Designing a minibinder against a DUF2867 domain-containing protein

The target is a DUF2867 domain-containing protein from Paracoccaceae, and the sequence shown may be just one domain of it.

Target sequence: MCPTDPEFRLFSLLSGDLTYSPLLLTQIPLKAARRLGWAARNVFVTIKDAQKIAHHPMHGMDAVRGLALPMVIRRGDYYQSGQRGTDLQVEVVLHEAGNPRRAYFLVLARNREDTGIFIRTFFFNAELSRSKMKGATRILSQSTTNYFK

The binder is a 63-residue miniprotein that meets the target with two helices and the loop between them.

Starting binder sequence: MSRREKRRLIRRLLRLVRIARRQLTRTVAEDIRENGPNLSPIVRHLIRAYIRLVRYTIRVIRA

The predicted pose of the binder on its target:
């Protein structure tokens, strides 16, 4: 892991190192962007996002657990609530080892200009995830594949 | 890189290694408790990332 590695930069941000913000972390899957009608695919992490993720232990997160974020973006199942306020947002869920009690929940928000995607919420809590997913429509299913091998 | 810059980098890397080691130890224990002795793919990815951090730290020390 070298200083230009996005995962190194992400871990540094989550651990309180302020050098790498905003961080271009990864892209959402092309299929997800197409189904959402988004031109933007690049996901960025700001210092504020990293601080929120790392400072909410009630959400089951720490800096190491936060390193799951790129995998959640690339491999997670994508949903939309269908509410007007969420048409610029998408919810992403990834279960750890298919375990219904262990889930990452991510909310991504596209900017109005359709040039970038940002983190609104990221946590590791299956019960809270289910509560926030009530009424959501599935946009993309990826969790039934063996991407984790 | 200056000698002072190298020492600062080493201190940052050792801090990150300590944080990662402590948190990863807890994460692995949780994974075993919840998912059994076969580590989940996400946790295996986290272990690989930790190993890369340690290897880079050693390279910087030896340079």
């Amino acid at each position: 892991m070298c200083p230009t590695d996005p995962e190194f930069r992400l871990f540094s941000l989550l651990s309180g190192d302020l050098t790498y913000s905003p961080l271009l972390l990864t892209q959402i899957p092309l299929k997800a962007a197409r189904r959402l009608g988004w031109a933007a695919r690049n996901v960025f992490v700001t210092i504020k996002d990293a601080q929120k993720i790392a400072h909410h232990p009630m959400h089951g997160m720490d800096a190491v657990r936060g390193l799951a974020l790129p995998m959640v973006i690339r491999r997670g199942d994508y949903y939309q609530s269908g509410q007007r306020g969420t048409d610029l947002q998408v919810e992403v869920v990834l279960h750890e080892a298919g375990n219904p009690r262990r889930a990452y929940f991510l909310v991504l928000a596209r900017n109005r200009e359709d040039t970038g995607i940002f983190i609104r919420t990221f946590f590791f809590n299956a019960e809270l995830s289910r509560s926030k997913m009530k009424g959501a429509t599935r946009i993309l299913s990826q969790s039934t594949t063996n991407y984790f091998k | 890189m200056s000698r002072r810059e190298k020492r600062r980098l080493i201190r940052r890397l050792l801090r990150l290694v300590r944080i990662a080691r402590r948190q990863l130890t807890r994460t692995v224990a949780e994974d075993i408790r919840e998912n059994g002795p076969n580590l989940s793919p996400i946790v295996r990815h986290l272990i690989r990332a930790y190993i890369r951090l340690v290897r880079y730290t050693i390279r910087v020390i030896r340079a």

The site on the target includes a helix bearing Glu7, Phe8 and Phe11, a helical stretch bearing Val64, Arg65, Leu67, Ala68 and Met71, and a polar loop running from Glu96 to Arg102. All structures and outcomes here come from computation, not from experiment. Each variant is made from the baseline, the best design so far, and compared with it. Mutations always refer to the binder.

1. What is the predicted binding outcome of E30K? A large reduction. Glu30, in the binder's first helix, forms a salt bridge with the target's Arg65. Lysine puts a positive charge there instead, and the variant has no reliable bound pose. Repulsion in place of attraction is a likely cause. The starting design remains the baseline.

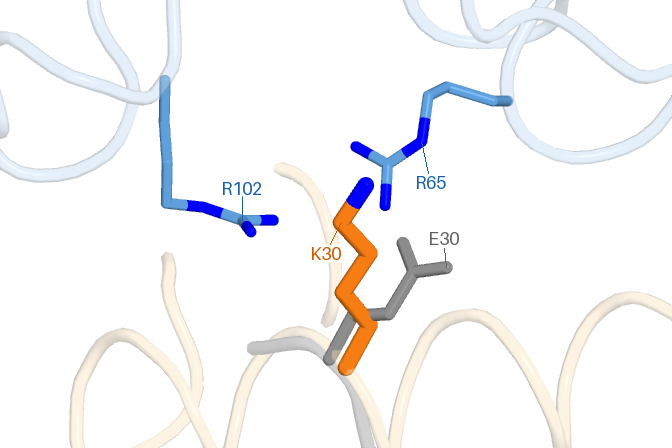
E30K beside the target's Arg65 and Arg102, with the old side chain gray, the new one orange and target residues blue, as in all the close-ups. In every panel, a dashed line is a polar contact in that particular model; a bond that most other predictions lack is treated as absent in the text.

2. Do L24Y and E34D together push predicted affinity up or down? Down. In the first helix, Leu24 rests against the target's Val64, which the larger tyrosine only grazes. Glu34 has a backbone hydrogen bond to the target's Asn99, a salt bridge to Arg101 and contact with Arg102. The shorter aspartate engages only Arg102, now through a salt bridge. The binder's Asn35 also loses its hydrogen bond to the target's Glu96. Either mutation could be responsible, and neither is kept.

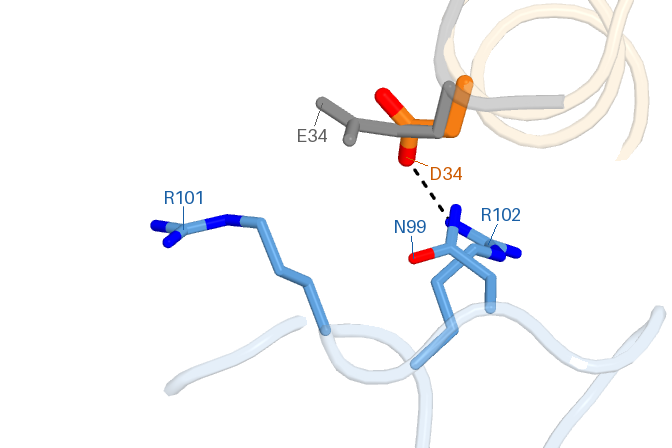
E34D with the target's Asn99, Arg101 and Arg102.

3. How does the E30A and L46F variant fare against the baseline? It is predicted to fare worse. Alanine gives up the salt bridge to the target's Arg65. At position 46, in the second helix, phenylalanine keeps leucine's contacts with the target's Val64 and Leu67 and reaches Phe11 too. However, the binder shifts, and its Gln23 loses both hydrogen bonds to the target's backbone. The extra hydrophobic contact apparently does not make up for these losses.

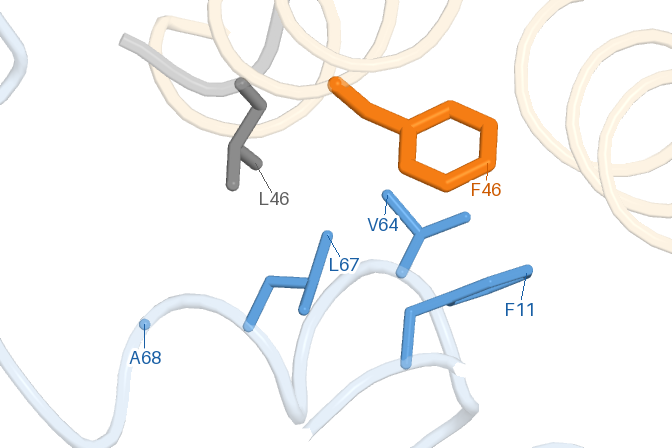
L46F with the target's Phe11, Val64, Leu67 and Ala68.

4. What does the model give for H45R combined with L46F? A reduction in binding. His45, in the second helix, hydrogen-bonds to the target's Glu7 and lies against Met71. Arginine makes a salt bridge with Glu7 but leaves Met71. Phe46 again reaches the target's Phe11, and the binder's Gln23 again loses its hydrogen bond to the backbone of Val64. That repetition suggests the ring disturbs the first helix, though the two mutations cannot be separated here.

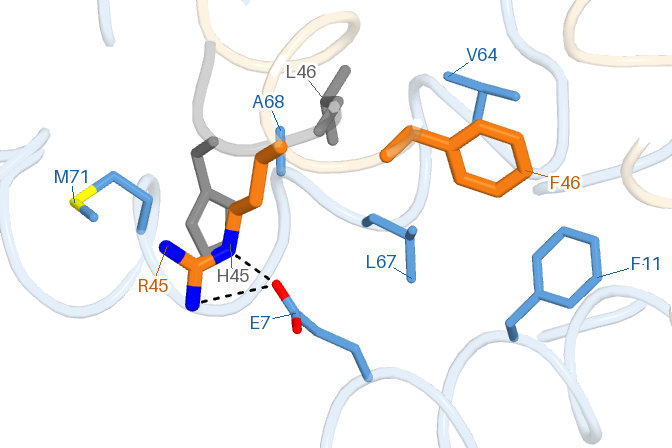
L46F and H45R with the target's Glu7, Phe11, Val64, Leu67, Ala68 and Met71.

5. Which way does Q23M move the computed affinity? Far down. Gln23, in the first helix, sits against the target's Asp62, Ala63 and Val64 and hydrogen-bonds to the backbone of the last two. Methionine is similar in size but has no amide to make those bonds, and the model can no longer place the binder with confidence. This position seems to need polar anchoring as well as bulk.

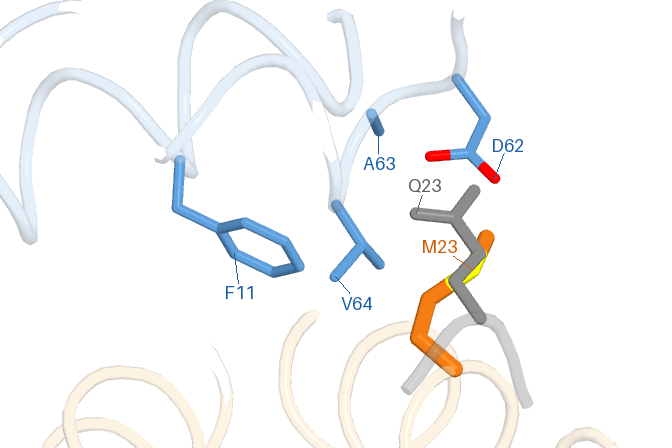
Q23M with the target's Phe11, Asp62, Ala63 and Val64.

6. How does N35G compare with the baseline in predicted binding? It fares far worse. Asn35, near the end of the first helix, hydrogen-bonds to the target's Glu96 and Asn99 and touches Ala97. Glycine removes the side chain and makes the backbone more flexible, and no dependable pose emerges. The binder probably relies on this asparagine to hold the target's polar loop.

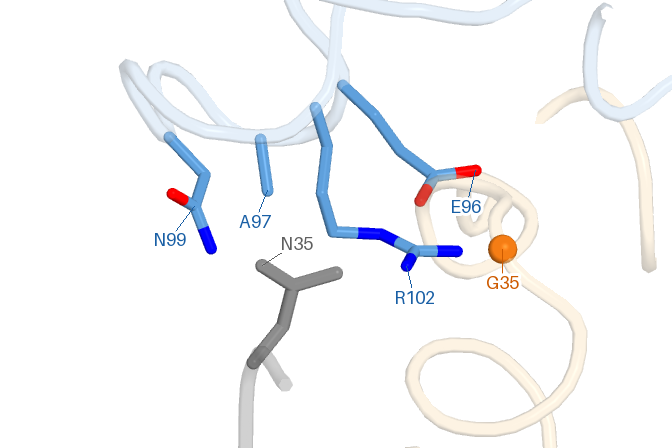
N35G, laid onto the earlier design's pose, with the target's Glu96, Ala97, Asn99 and Arg102.

7. What is the expected binding outcome of A20G with L46M? A large reduction, with no trustworthy pose. In the baseline, the binder's Ala20 touches the target's Phe11, and its Leu46 meets Val64 and Leu67. Glycine removes a methyl group and tends to destabilize a helix, while methionine is more flexible than leucine. Either could loosen the hydrophobic center of the interface.

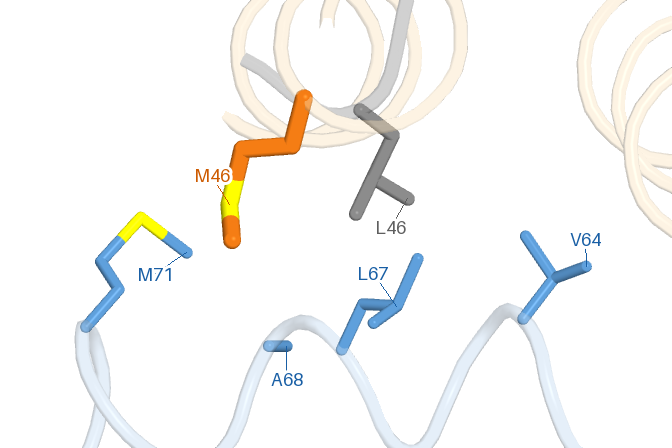
L46M with the target's Val64, Leu67, Ala68 and Met71.

8. Does E34Q raise or lower the modelled affinity? It lowers it. Glutamine keeps glutamate's shape and its contact with the target's Arg102, but the salt bridge to Arg101 and the backbone hydrogen bond to Asn99 disappear. The neighboring Asn35 also loses its bond to the target's Glu96. A negative charge appears useful beside these two arginines. The baseline is still the starting design.

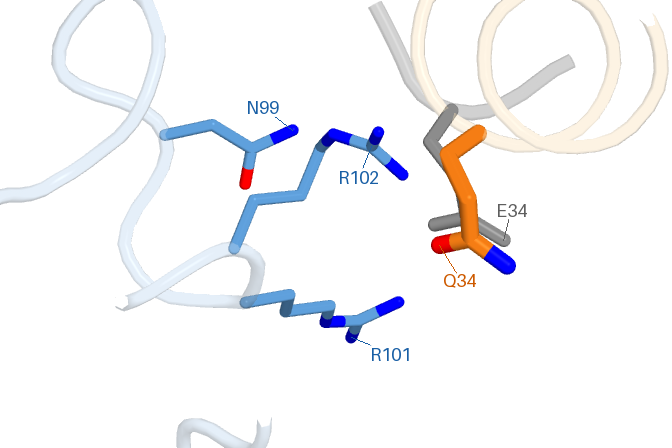
E34Q with the target's Asn99, Arg101 and Arg102.

9. How does the I42V and L53I variant fare against the target? It is predicted to fare better than the baseline. Both positions are in the second helix. The smaller Val42 keeps isoleucine's contacts with the target's Met71 and Tyr104 and trades Leu94 for Ala68 and Glu96. Ile53 touches Phe11 as well as Phe8, where leucine meets only Phe8. The binder's His45 gains a hydrogen bond to the backbone of the target's Leu67, and its Leu46 reaches Ala68, though Arg52 lets go of the target's Met1. The helix may be seating more snugly, but neither mutation can be credited alone. Both enter the baseline.

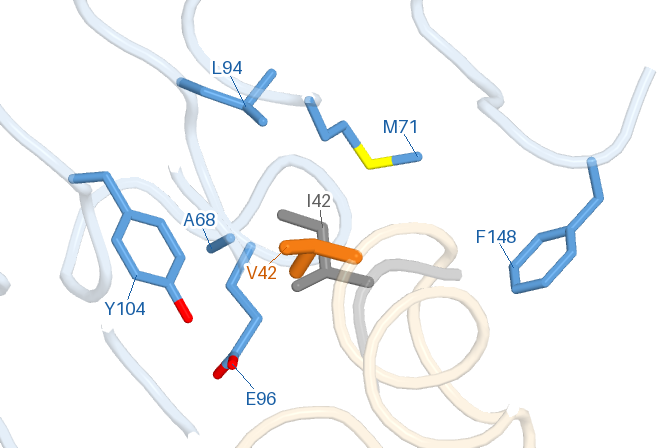
I42V with the target's Ala68, Met71, Leu94, Glu96, Tyr104 and Phe148.

10. What outcome is predicted for E30Y? A large reduction in binding. In the new baseline, Glu30 forms salt bridges with both Arg65 and Arg102 of the target. Tyrosine is bulky and uncharged, and the binder's placement becomes uncertain. Lysine, alanine and tyrosine all remove the carboxylate and all appear in weaker predicted binders, which points to a need for an acid here.

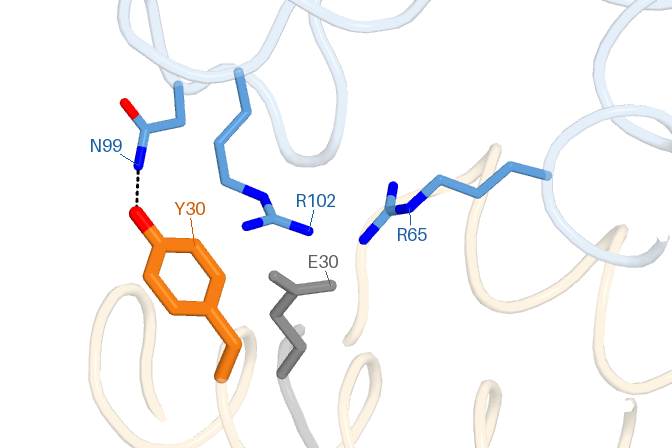
E30Y with the target's Arg65, Asn99 and Arg102.

11. Do L39F and I53R send the computed affinity up or down? Sharply down, and no convincing pose is found. Leu39, in the binder's loop, has no consistent contact with the target, whereas Ile53 lies against the target's Phe8 and Phe11. A charged arginine is a poor chemical match for that aromatic patch, but an effect of Phe39 on the loop cannot be excluded.

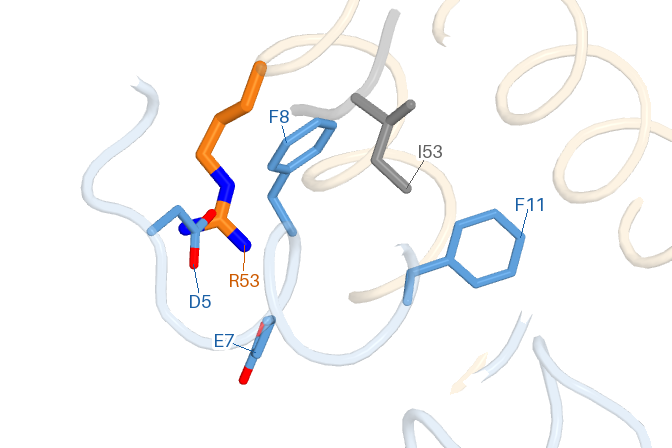
I53R, laid onto the earlier design's pose, with the target's Asp5, Glu7, Phe8 and Phe11.

12. How does E34K fare in the model relative to the baseline? It fares worse. Lysine keeps both the backbone hydrogen bond to the target's Asn99 and the contact with Arg102, so the contacts do not explain the decline. As with glutamine, the likely cost is the loss of negative charge near the target's arginines. Glu34 stays.

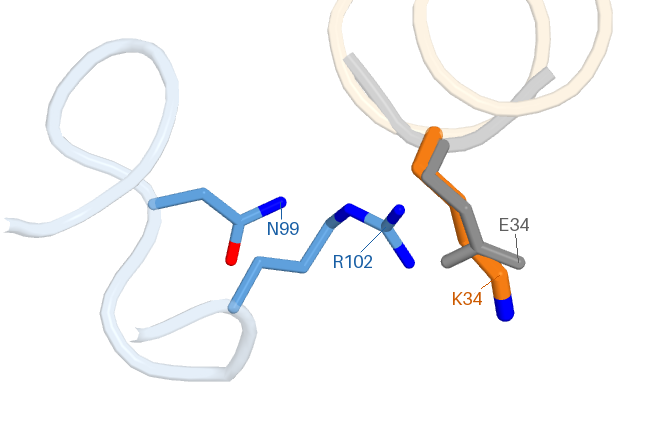
E34K with the target's Asn99 and Arg102.

13. What is the computed binding outcome of L13A? A large improvement. Position 13, in the first helix, touches the target's Phe8 as either leucine or alanine. With the smaller side chain, the binder's Leu9 also reaches Phe8, and its Arg12 gains contact with the target's Asp17 and a hydrogen bond to Tyr20. Some contacts farther along are lost, including the salt bridge from the binder's Arg26 to Asp62. Leucine may have been holding this end of the helix away from the target. L13A joins the baseline.

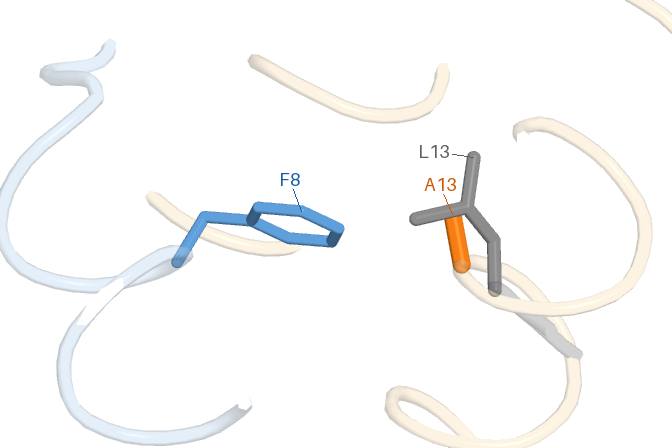
L13A with the target's Phe8.

14. Does L46F on its own push predicted affinity up or down? Far down. Leu46 now sits against the target's Leu67 and Ala68, and phenylalanine adds Val64 and Arg65. Yet three other binder residues lose their target partners: Leu9 leaves Phe8, Leu24 leaves Val64 and Ile53 leaves Glu7. The ring seems to act as a wedge, gaining local contacts at the expense of the wider fit. Leucine is retained.

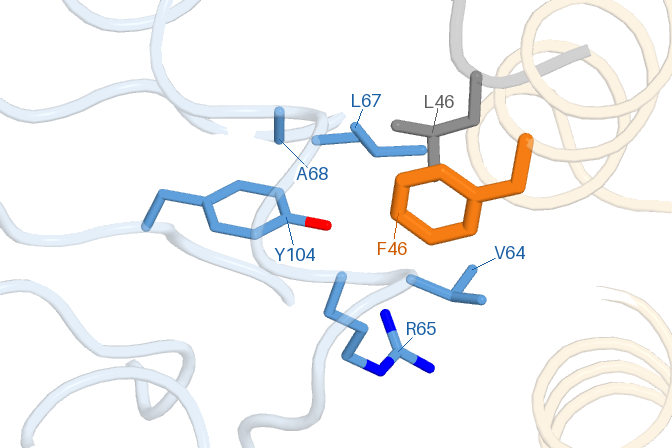
L46F with the target's Val64, Arg65, Leu67, Ala68 and Tyr104.

15. How does the A49I variant compare with the baseline? Its predicted binding is far worse. Ala49, in the second helix, touches the target's Glu7, and isoleucine reaches Leu67 as well. A few contacts form elsewhere, but in the first helix Leu9 and Ala13 both lose the target's Phe8, and Leu16 loses Ser12. The branched side chain probably takes up room that the close fit needs.

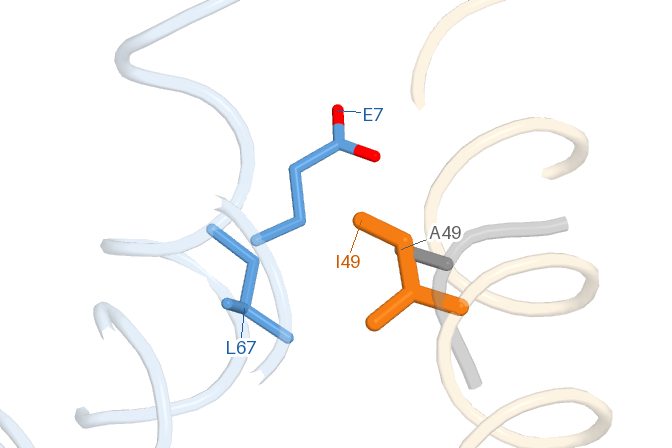
A49I with the target's Glu7 and Leu67.

16. What outcome is expected from A13L with L46F? A large reduction in binding. The restored Leu13 still touches the target's Phe8, and Phe46 again adds Val64 and Arg65. Despite some gains elsewhere, the binder's Leu9, Arg12 and Leu24 lose their packing against Phe8, Asp17 and Val64, respectively. The result agrees with the single mutations, which favor the smaller residue at each position.

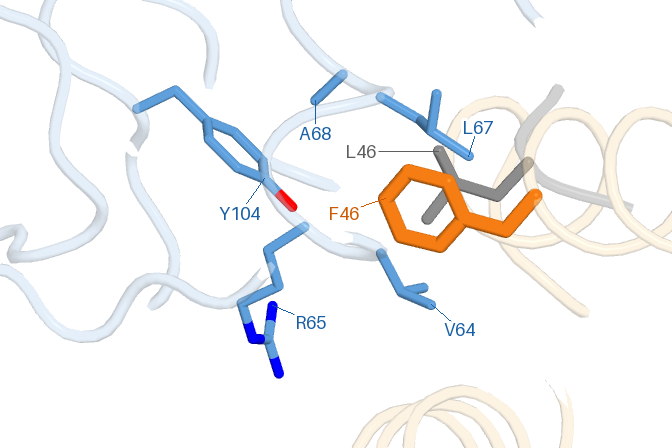
L46F, from the variant that also carries A13L, with the target's Val64, Arg65, Leu67, Ala68 and Tyr104.

17. Which way do A13L and A20F move the modelled affinity? Far down. Leu13 keeps its contact with the target's Phe8, and Phe20 extends beyond alanine's partner, Phe11, to Val64 and Leu67. Meanwhile the binder's Leu9 loses Phe8, His45 loses its bond to the backbone of Leu67, and Leu46 loses Ala68. The ring may crowd the second helix, but undoing L13A could account for the drop by itself. Both alanines stay.

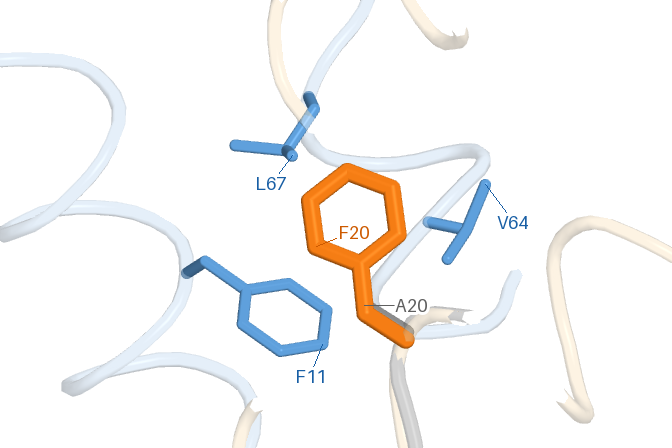
A20F with the target's Phe11, Val64 and Leu67.

18. How does R52H fare against the baseline? It is predicted to fare better. Arg52, in the second helix, lies against the target's Glu7 and forms a salt bridge with it, while histidine keeps only the packing. Elsewhere, the binder's Val42 regains the target's Glu96, and its Arg12 loses the hydrogen bond to Tyr20. These contacts do not readily explain the gain, although a compact side chain may fit more easily here. R52H is carried forward.

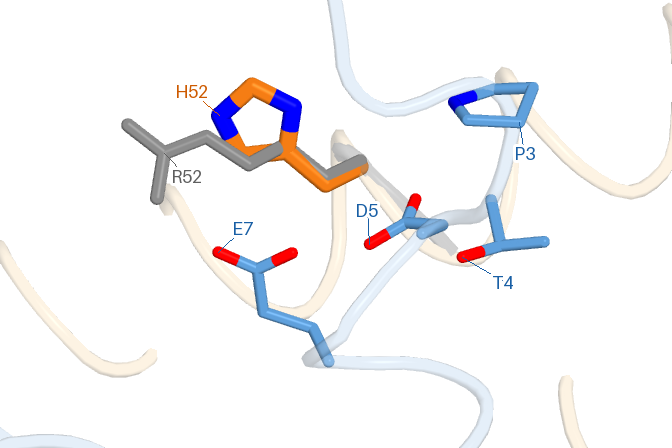
R52H with the target's Pro3, Thr4, Asp5 and Glu7.

19. What is the predicted binding outcome of L16A with L46F? A large reduction, leaving no well-defined pose. Leu16, in the first helix, covers the target's Phe8, Phe11 and Ser12, and Leu46 meets Leu67 and Ala68. Alanine probably leaves a gap over the aromatic patch, but L46F is already unfavorable alone, so the cost of L16A is unknown. Neither is kept.

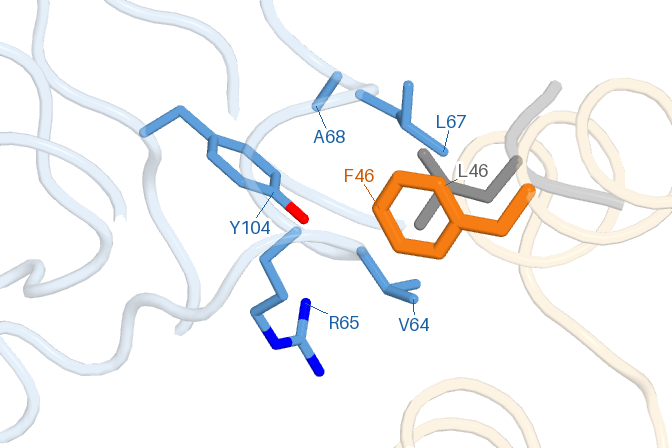
L46F, from the variant that also carries L16A, with the target's Val64, Arg65, Leu67, Ala68 and Tyr104.

The best design overall is variant 18, which carries L13A, I42V, R52H and L53I. Its interface is modelled with confidence, and it is predicted to bind far better than the starting design.

Final binder sequence: MSRREKRRLIRRALRLVRIARRQLTRTVAEDIRENGPNLSPVVRHLIRAYIHIVRYTIRVIRA

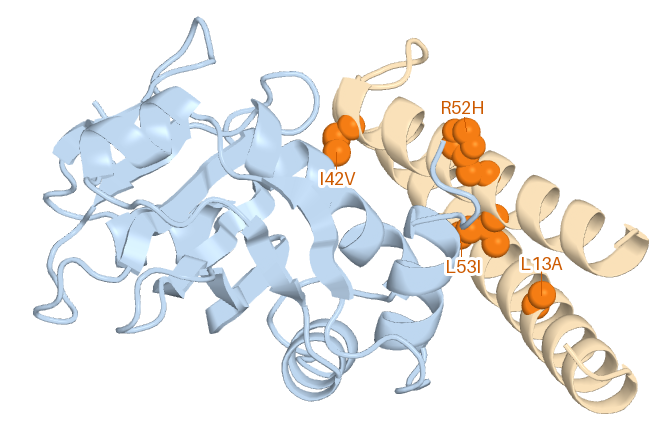
The final complex, with the target pale blue, the binder pale orange and the side chains that differ from the start shown as orange spheres.

For this target, the predictions favor a close hydrophobic fit made with modest side chains. The binder's Leu9, Ala13, Leu16, Ile19, Ala20 and Ile53 cover the target's Phe8 and Phe11. Its Leu24, Leu46 and Ala49 meet Val64, Leu67 and Ala68, and its Val42 sits by Met71 and Tyr104. Alanine is preferred to leucine at position 13 and to isoleucine at 49, leucine to phenylalanine at 46, and histidine to arginine at 52. Val42 and Ile53 are supported only as a pair.

The predictions also favor keeping the polar anchors: Gln23 for the backbone of the target's Ala63 and Val64, Asn35 for Glu96 and Asn99, and glutamates at 30 and 34 facing the target's arginines. They weigh against removing those amides or negative charges, and against adding bulk at 13, 46 or 49. With less certainty, since these changes come only in pairs, they also discourage glycine or phenylalanine at 20, alanine at 16 and arginine at 53. A side chain that touches more of this target is a poor trade if it draws the rest of the binder away.